Designing a nanobody against small ribosomal subunit protein uS8

The target, bacterial small ribosomal subunit protein uS8: MTTDPIADMLTQIRNAIAVKKSEISLRHSMLKENLANVFEHEGWIKKVEATGDGTQKMLRLELRYSPNGSPSITGIKRVSKPGQRIYARVSEIPKLRVGIGATIISTSRGLMTDKQARQAKVGGEVICQIW

The starting nanobody, numbered sequentially along its chain: QVQLQESGGGLVQAGGSLRLSCAAAGRGIKVYEMGWFRQAPGKEREFVGTMDWDDGSTYYADSVKGRFIISRDNAKNTVYLQMNSLKPEDTAVYYCAALARKSSNRRMSLYWGQGTQVTVSS

Here is the predicted structure of the unmutated complex.
Amino acid sequence: MTTDPIADMLTQIRNAIAVKKSEISLRHSMLKENLANVFEHEGWIKKVEATGDGTQKMLRLELRYSPNGSPSITGIKRVSKPGQRIYARVSEIPKLRVGIGATIISTSRGLMTDKQARQAKVGGEVICQIW
Amino acid sequence: QVQLQESGGGLVQAGGSLRLSCAAAGRGIKVYEMGWFRQAPGKEREFVGTMDWDDGSTYYADSVKGRFIISRDNAKNTVYLQMNSLKPEDTAVYYCAALARKSSNRRMSLYWGQGTQVTVSS
């Protein structure tokens, strides 16, 4: 039974990178798609695409590698969990690794990076970190 | 409230070493990441390095890679900065920082120490 679909998504990405898969396929949800769109826009994955229909709808993620085989994603970590959601104010956007990766925050204006949240002056739920 | 207590600063000659420490004091705290920043006179505060509290992974600014080493004592929620091969340009106030929360709430916050002066003479 899946109690944290986002954690499962992040784990599937991490596992796929470890064995150098070119893509993965996940059961679709809008939250997963929105998170994948942020990863695509920021350059961590190559492409996100919804496929299939109805209750069999899937989300396909193409993973990004450099020519030498190194993955664009070095690491990925879940922060909030369904049993313990973690939040941040805009004044305390939670990122210490300046210039390395991003913290993804769910705000009233949608999912965005720490940089975007600071520019928009909004806080929210700290979803994950990616680098 | 989470409070950070730095120690270990001082005056040292170029080529020397110093070890800074910073403990996160407080009951019932969850630390996610701890690290170090610095601010030289007339400059903006800059990132030095950090450690992920789950797996101990470290990340450093390019200017200090190979010279500075971050370590920790998990039981004491304490992070250390071993600074080797010090240069005059390393002169700054060094600040400890932590991403943490109290066990009693769900707000992750960024906490700062008061800073400790490191001066490297030529």

All structures and binding changes here are computed predictions, not measurements.

1. Does E33F+D52E+R106N raise binding? The binder's Glu33 (CDR1) touches target Leu96 and pairs with Arg97, its Asp52 (CDR2) pairs with Lys77 and Arg97, and its Arg106 (CDR3) lies against Arg85 and Tyr87. Prediction: It does, and this variant becomes the current lead. Phe33 meets target Val98, Gln129 and Trp131, Glu52 keeps the Lys77 salt bridge and reaches Trp131, and Asn106 touches Ile86. Nonpolar packing may outweigh the lost Arg97 salt bridges, but this step cannot apportion the credit.

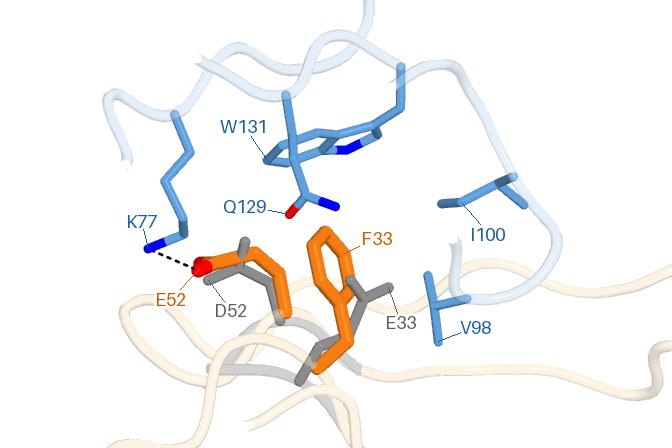
E33F and D52E near target Lys77, Val98 and Trp131, with the old binder overlaid on the new pose, old side chains gray, new ones orange and target residues blue. Throughout, dashed lines are the polar contacts of just the one model drawn; some don't hold up in repeat predictions, and the text doesn't count them.

2. True or false: L99W would outperform the current lead? Leu99, in the binder's CDR3, rests on target Leu96 and Val98. Prediction: False, it would fall far short. No reliable bound arrangement emerges, possibly because tryptophan is too bulky for the space leucine fills.

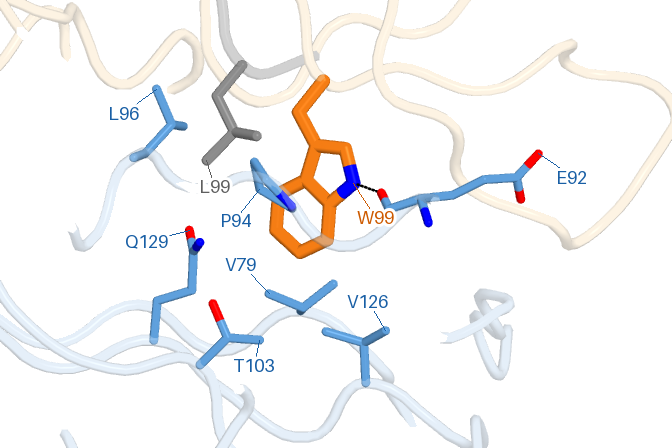
L99W among target residues including Pro94, Leu96 and Val126.

3. Is M108L likely to hurt the interaction? Met108, in the binder's CDR3, reaches target Val79, Leu96 and Val126. Prediction: Yes, it likely does. Leucine touches Leu96 and Val126 and makes a backbone hydrogen bond with target Tyr87, but misses Val79. Methionine's longer, flexible chain may fit this hydrophobic patch better.

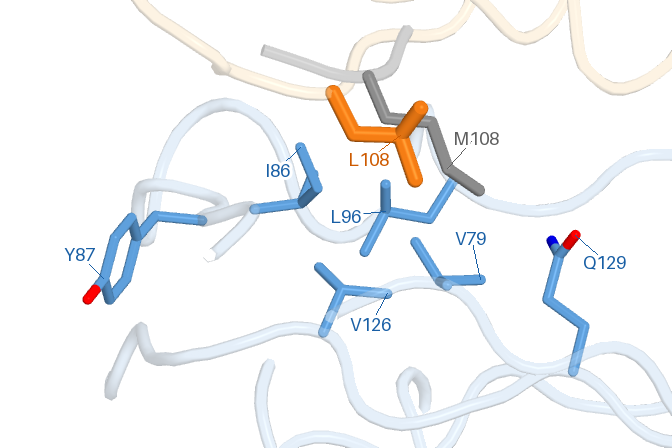
M108L beside target Val79, Tyr87, Leu96 and Val126.

4. Would L110A leave binding unaffected? Leu110, in the binder's CDR3, lies against target Lys95 and shares a backbone hydrogen bond with it. Prediction: No, binding would rise, making this the current lead. Ala110 loses that bond but touches target Lys95 and Val98. Binder Ala97 and Trp112 also reach Val98, and Phe33 reaches target Gly99, suggesting that a smaller side chain lets the surfaces settle closer.

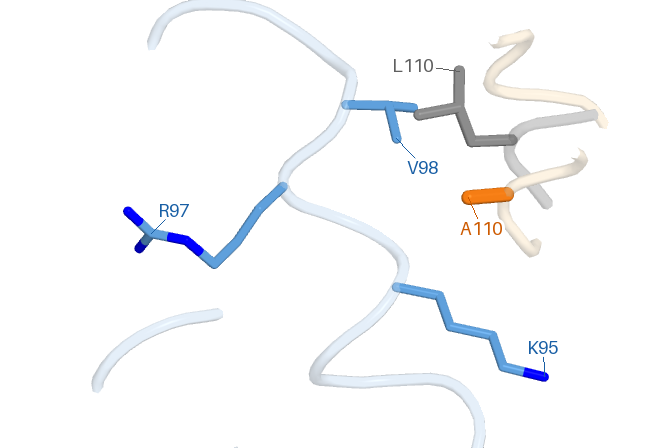
L110A beside target Lys95, Arg97 and Val98.

5. Is D54E+R107D+M108L expected to enhance or reduce affinity? The binder's Asp54 (CDR2) pairs with target Lys77, its Arg107 (CDR3) lies against the like-charged Arg89, and its Met108 touches Val79, Leu96 and Val126. Prediction: It should reduce affinity sharply. Glu54 keeps its salt bridge and Asp107 gains one with Arg89, while Leu108 misses Val79. Packing by the binder on target Gly99 and Glu92 also thins, which may outweigh the new charge pair.

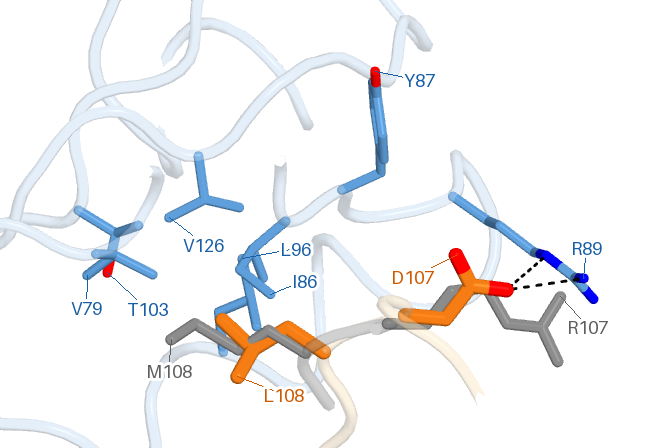
M108L and R107D near target Val79, Arg89 and Leu96.

6. Does M108L alone raise binding with Ala110 in place? Binder Met108 still spans target Val79, Leu96 and Val126. Prediction: It doesn't; binding is about flat, and methionine stays. Leucine again misses Val79, but binder Tyr32 and Glu52 now press against target Lys77, perhaps compensating.

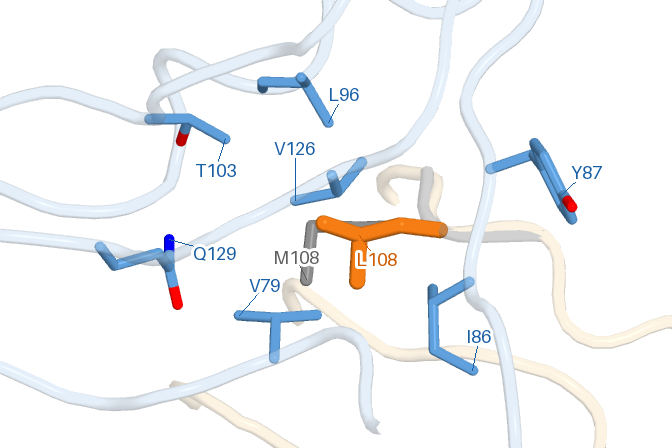
M108L with target Val79, Ile86, Leu96 and Val126.

7. True or false: R107D+M108L would beat the current lead? Binder Arg107 touches target Arg89, and Met108 sits on the hydrophobic patch. Prediction: False, it would underperform by a wide margin. Asp107 forms a salt bridge with Arg89, but binder Phe33 leaves target Gly99 and Ser109 stops packing against Glu92. Since M108L alone is neutral on this lead, R107D is the likely cause, at least alongside leucine. Matching charges does not guarantee a gain.

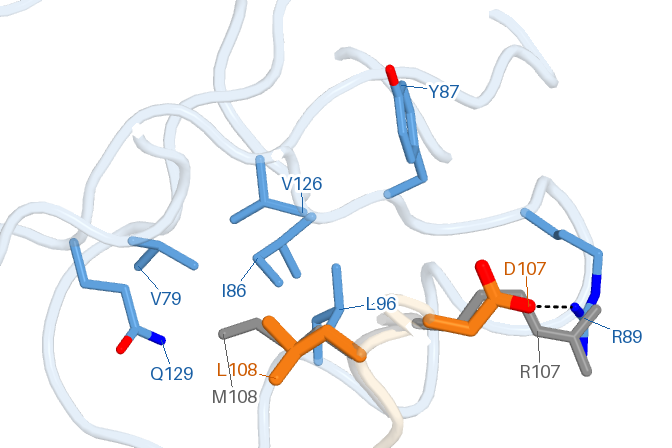
R107D and M108L beside target Tyr87, Arg89 and Val126.

8. Is N106R likely to harm binding? Binder Asn106 touches target Ile86 and, in the current lead, makes a backbone hydrogen bond with Tyr87. Prediction: Yes, restoring the original arginine likely harms it. Arg106 keeps both contacts and adds target Gln84, so the contacts do not explain the drop.

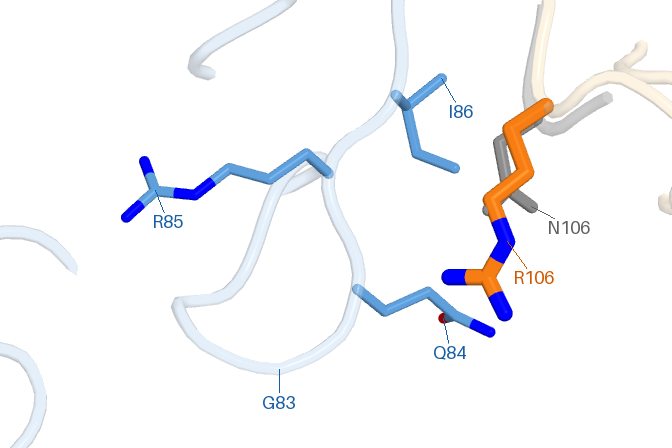
N106R beside target Gln84, Arg85 and Ile86.

9. Would N106R+M108L leave binding unchanged? The binder's Asn106 rests on target Ile86, and its Met108 on Val79, Leu96 and Val126. Prediction: No, binding would drop steeply. Arg106 adds target Gln84 and Arg85, but Leu108 misses Val79, and contacts with target Gly99 and Glu92 disappear. The pair costs more than either replacement alone, perhaps because the loop cannot absorb both.

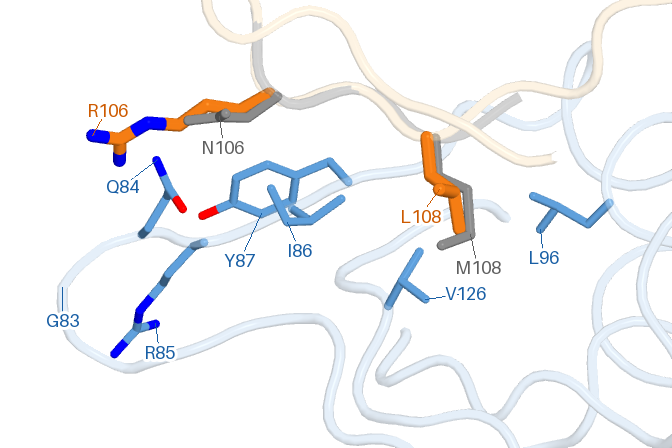
N106R and M108L near target Gln84, Arg85, Ile86 and Leu96.

10. Should D54E+N106R enhance or reduce affinity? The binder's Asp54 pairs with target Lys77, and its Asn106 contacts Ile86 and Tyr87. Prediction: It is expected to reduce it. Glu54 keeps the salt bridge and Arg106 adds target Gln84. The result resembles step 8, pointing to arginine as the probable liability.

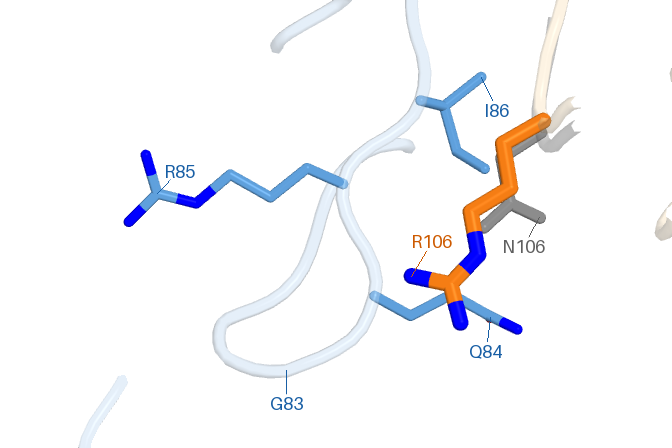
N106R with target Gly83, Gln84, Arg85 and Ile86.

11. Does Y59F raise binding? Tyr59, in the binder's CDR2, touches target Thr74, Ile100 and Trp131, and hydrogen-bonds to Trp131. Prediction: It doesn't; it lowers it. Phenylalanine keeps the ring contacts but loses the hydrogen bond, and binder Phe33 slips off target Gly99. The hydroxyl probably helps anchor this region.

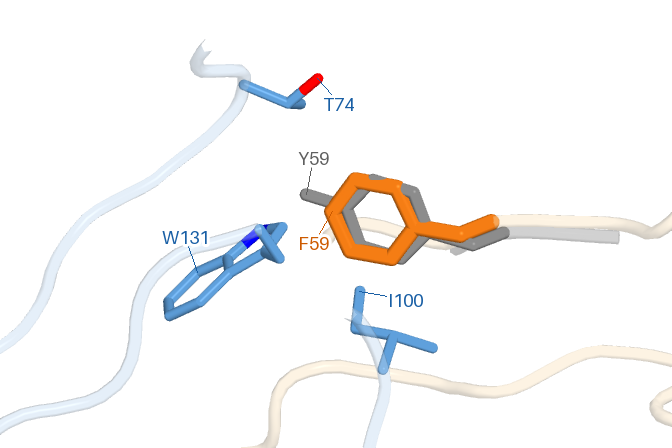
Y59F beside target Thr74, Ile100 and Trp131.

12. True or false: M108L+S109T would outperform the current lead? Binder Met108 covers target Val79, Leu96 and Val126, and its neighbor Ser109 touches target Glu92. Prediction: False, it would underperform. Thr109 still meets Glu92, but Leu108 retains only Val126 of its three hydrophobic partners, a plausible reason for the loss.

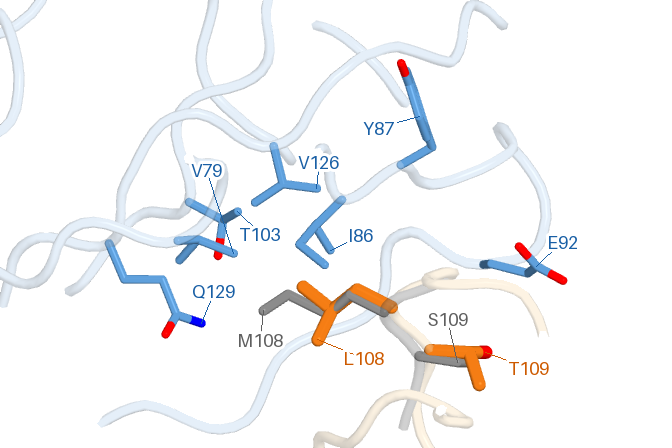
M108L and S109T near target Val79, Glu92 and Val126.

13. Is F33Q likely to hurt the interaction? Binder Phe33 lies against target Gly99, Ile100 and Trp131. Prediction: Yes, and badly. Gln33 touches only target Leu96, while binder Met108 loses Leu96 and Trp112 loses Val98. A polar amide apparently cannot replace an aromatic ring on this nonpolar surface.

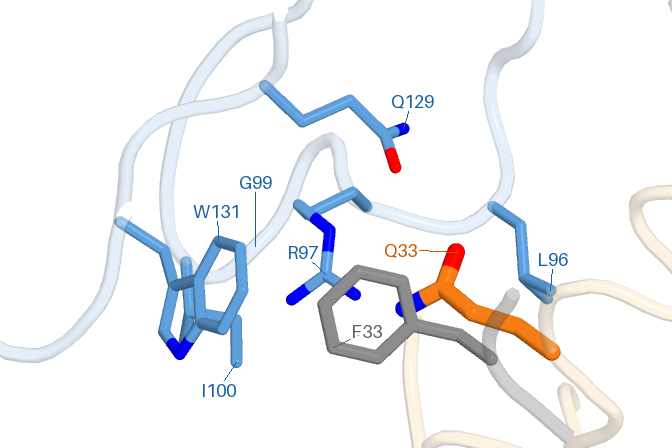
F33Q among target Leu96, Gly99, Ile100 and Trp131.

14. Would D54E+S109T leave binding unaffected? The binder's Asp54 forms a salt bridge with target Lys77, and its Ser109 touches Glu92. Prediction: No, binding would rise, and this becomes the current lead. Both new residues keep the same partners, so the contacts offer no explanation. Glutamate's reach or threonine's extra methyl may refine the fit, but neither is tested alone.

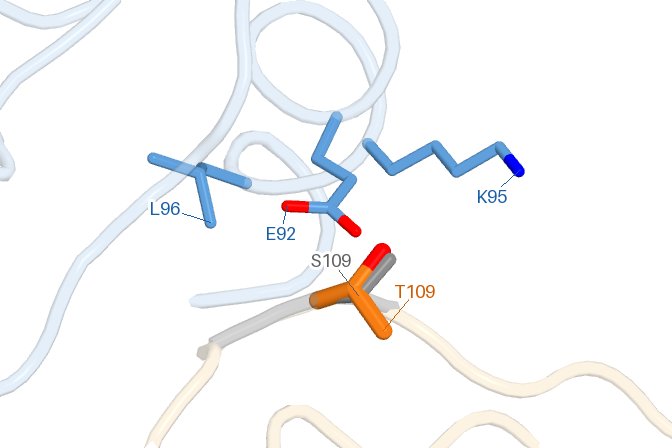
S109T beside target Glu92, Lys95 and Leu96.

15. Is Y32N+E52Q+T109I expected to enhance or reduce affinity? The binder's Tyr32 (CDR1) touches target Val79, its Glu52 pairs with Lys77 and touches Trp131, and its Thr109 meets Glu92. Prediction: It should reduce affinity greatly, and the current lead stands. The complex cannot be modelled with confidence. Losing a ring, removing a charge or adding bulk beside Glu92 could each contribute.

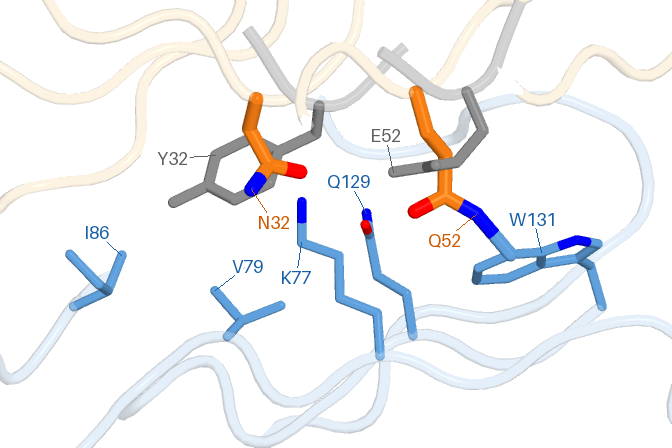
E52Q and Y32N near target Lys77, Val79 and Trp131.

The best design comes from step 14, carries E33F+D52E+D54E+R106N+S109T+L110A, and is predicted to bind far better than the start, with a confidently modelled interface: QVQLQESGGGLVQAGGSLRLSCAAAGRGIKVYFMGWFRQAPGKEREFVGTMEWEDGSTYYADSVKGRFIISRDNAKNTVYLQMNSLKPEDTAVYYCAALARKSSNNRMTAYWGQGTQVTVSS

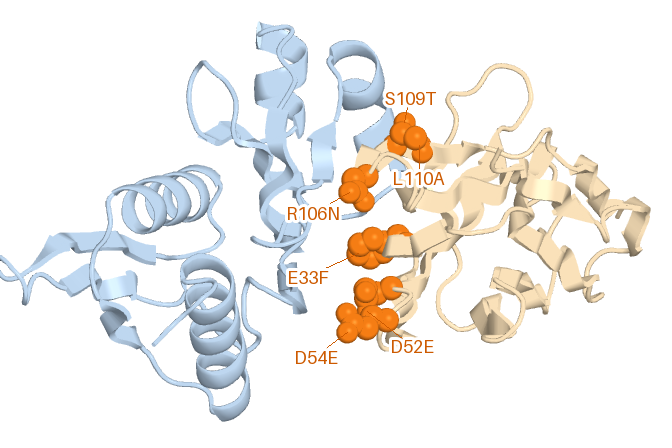
The final complex, with the target pale blue, the binder pale orange and side chains that differ from the start as orange spheres.

The predictions favor a binder that covers the target's nonpolar surface with well-sized side chains. Binder positions 33 and 59 call for aromatic rings against target Ile100 and Trp131, with the tyrosine hydroxyl kept at 59. Leucine at 99 suits target Leu96 and Val98, methionine at 108 is the safer choice across Val79, Leu96 and Val126, and a small residue at 110 appears to let the binder close around Val98.

Around that core, they favor glutamates at binder positions 52 and 54 facing target Lys77 and threonine at 109 beside Glu92, though these are tested only in combinations. Asparagine is preferred at 106, where the binder's backbone pairs with target Tyr87. They argue against glutamine at 33, tryptophan at 99, arginine at 106 and, at least alongside Leu108, aspartate at 107, despite its salt bridge to target Arg89.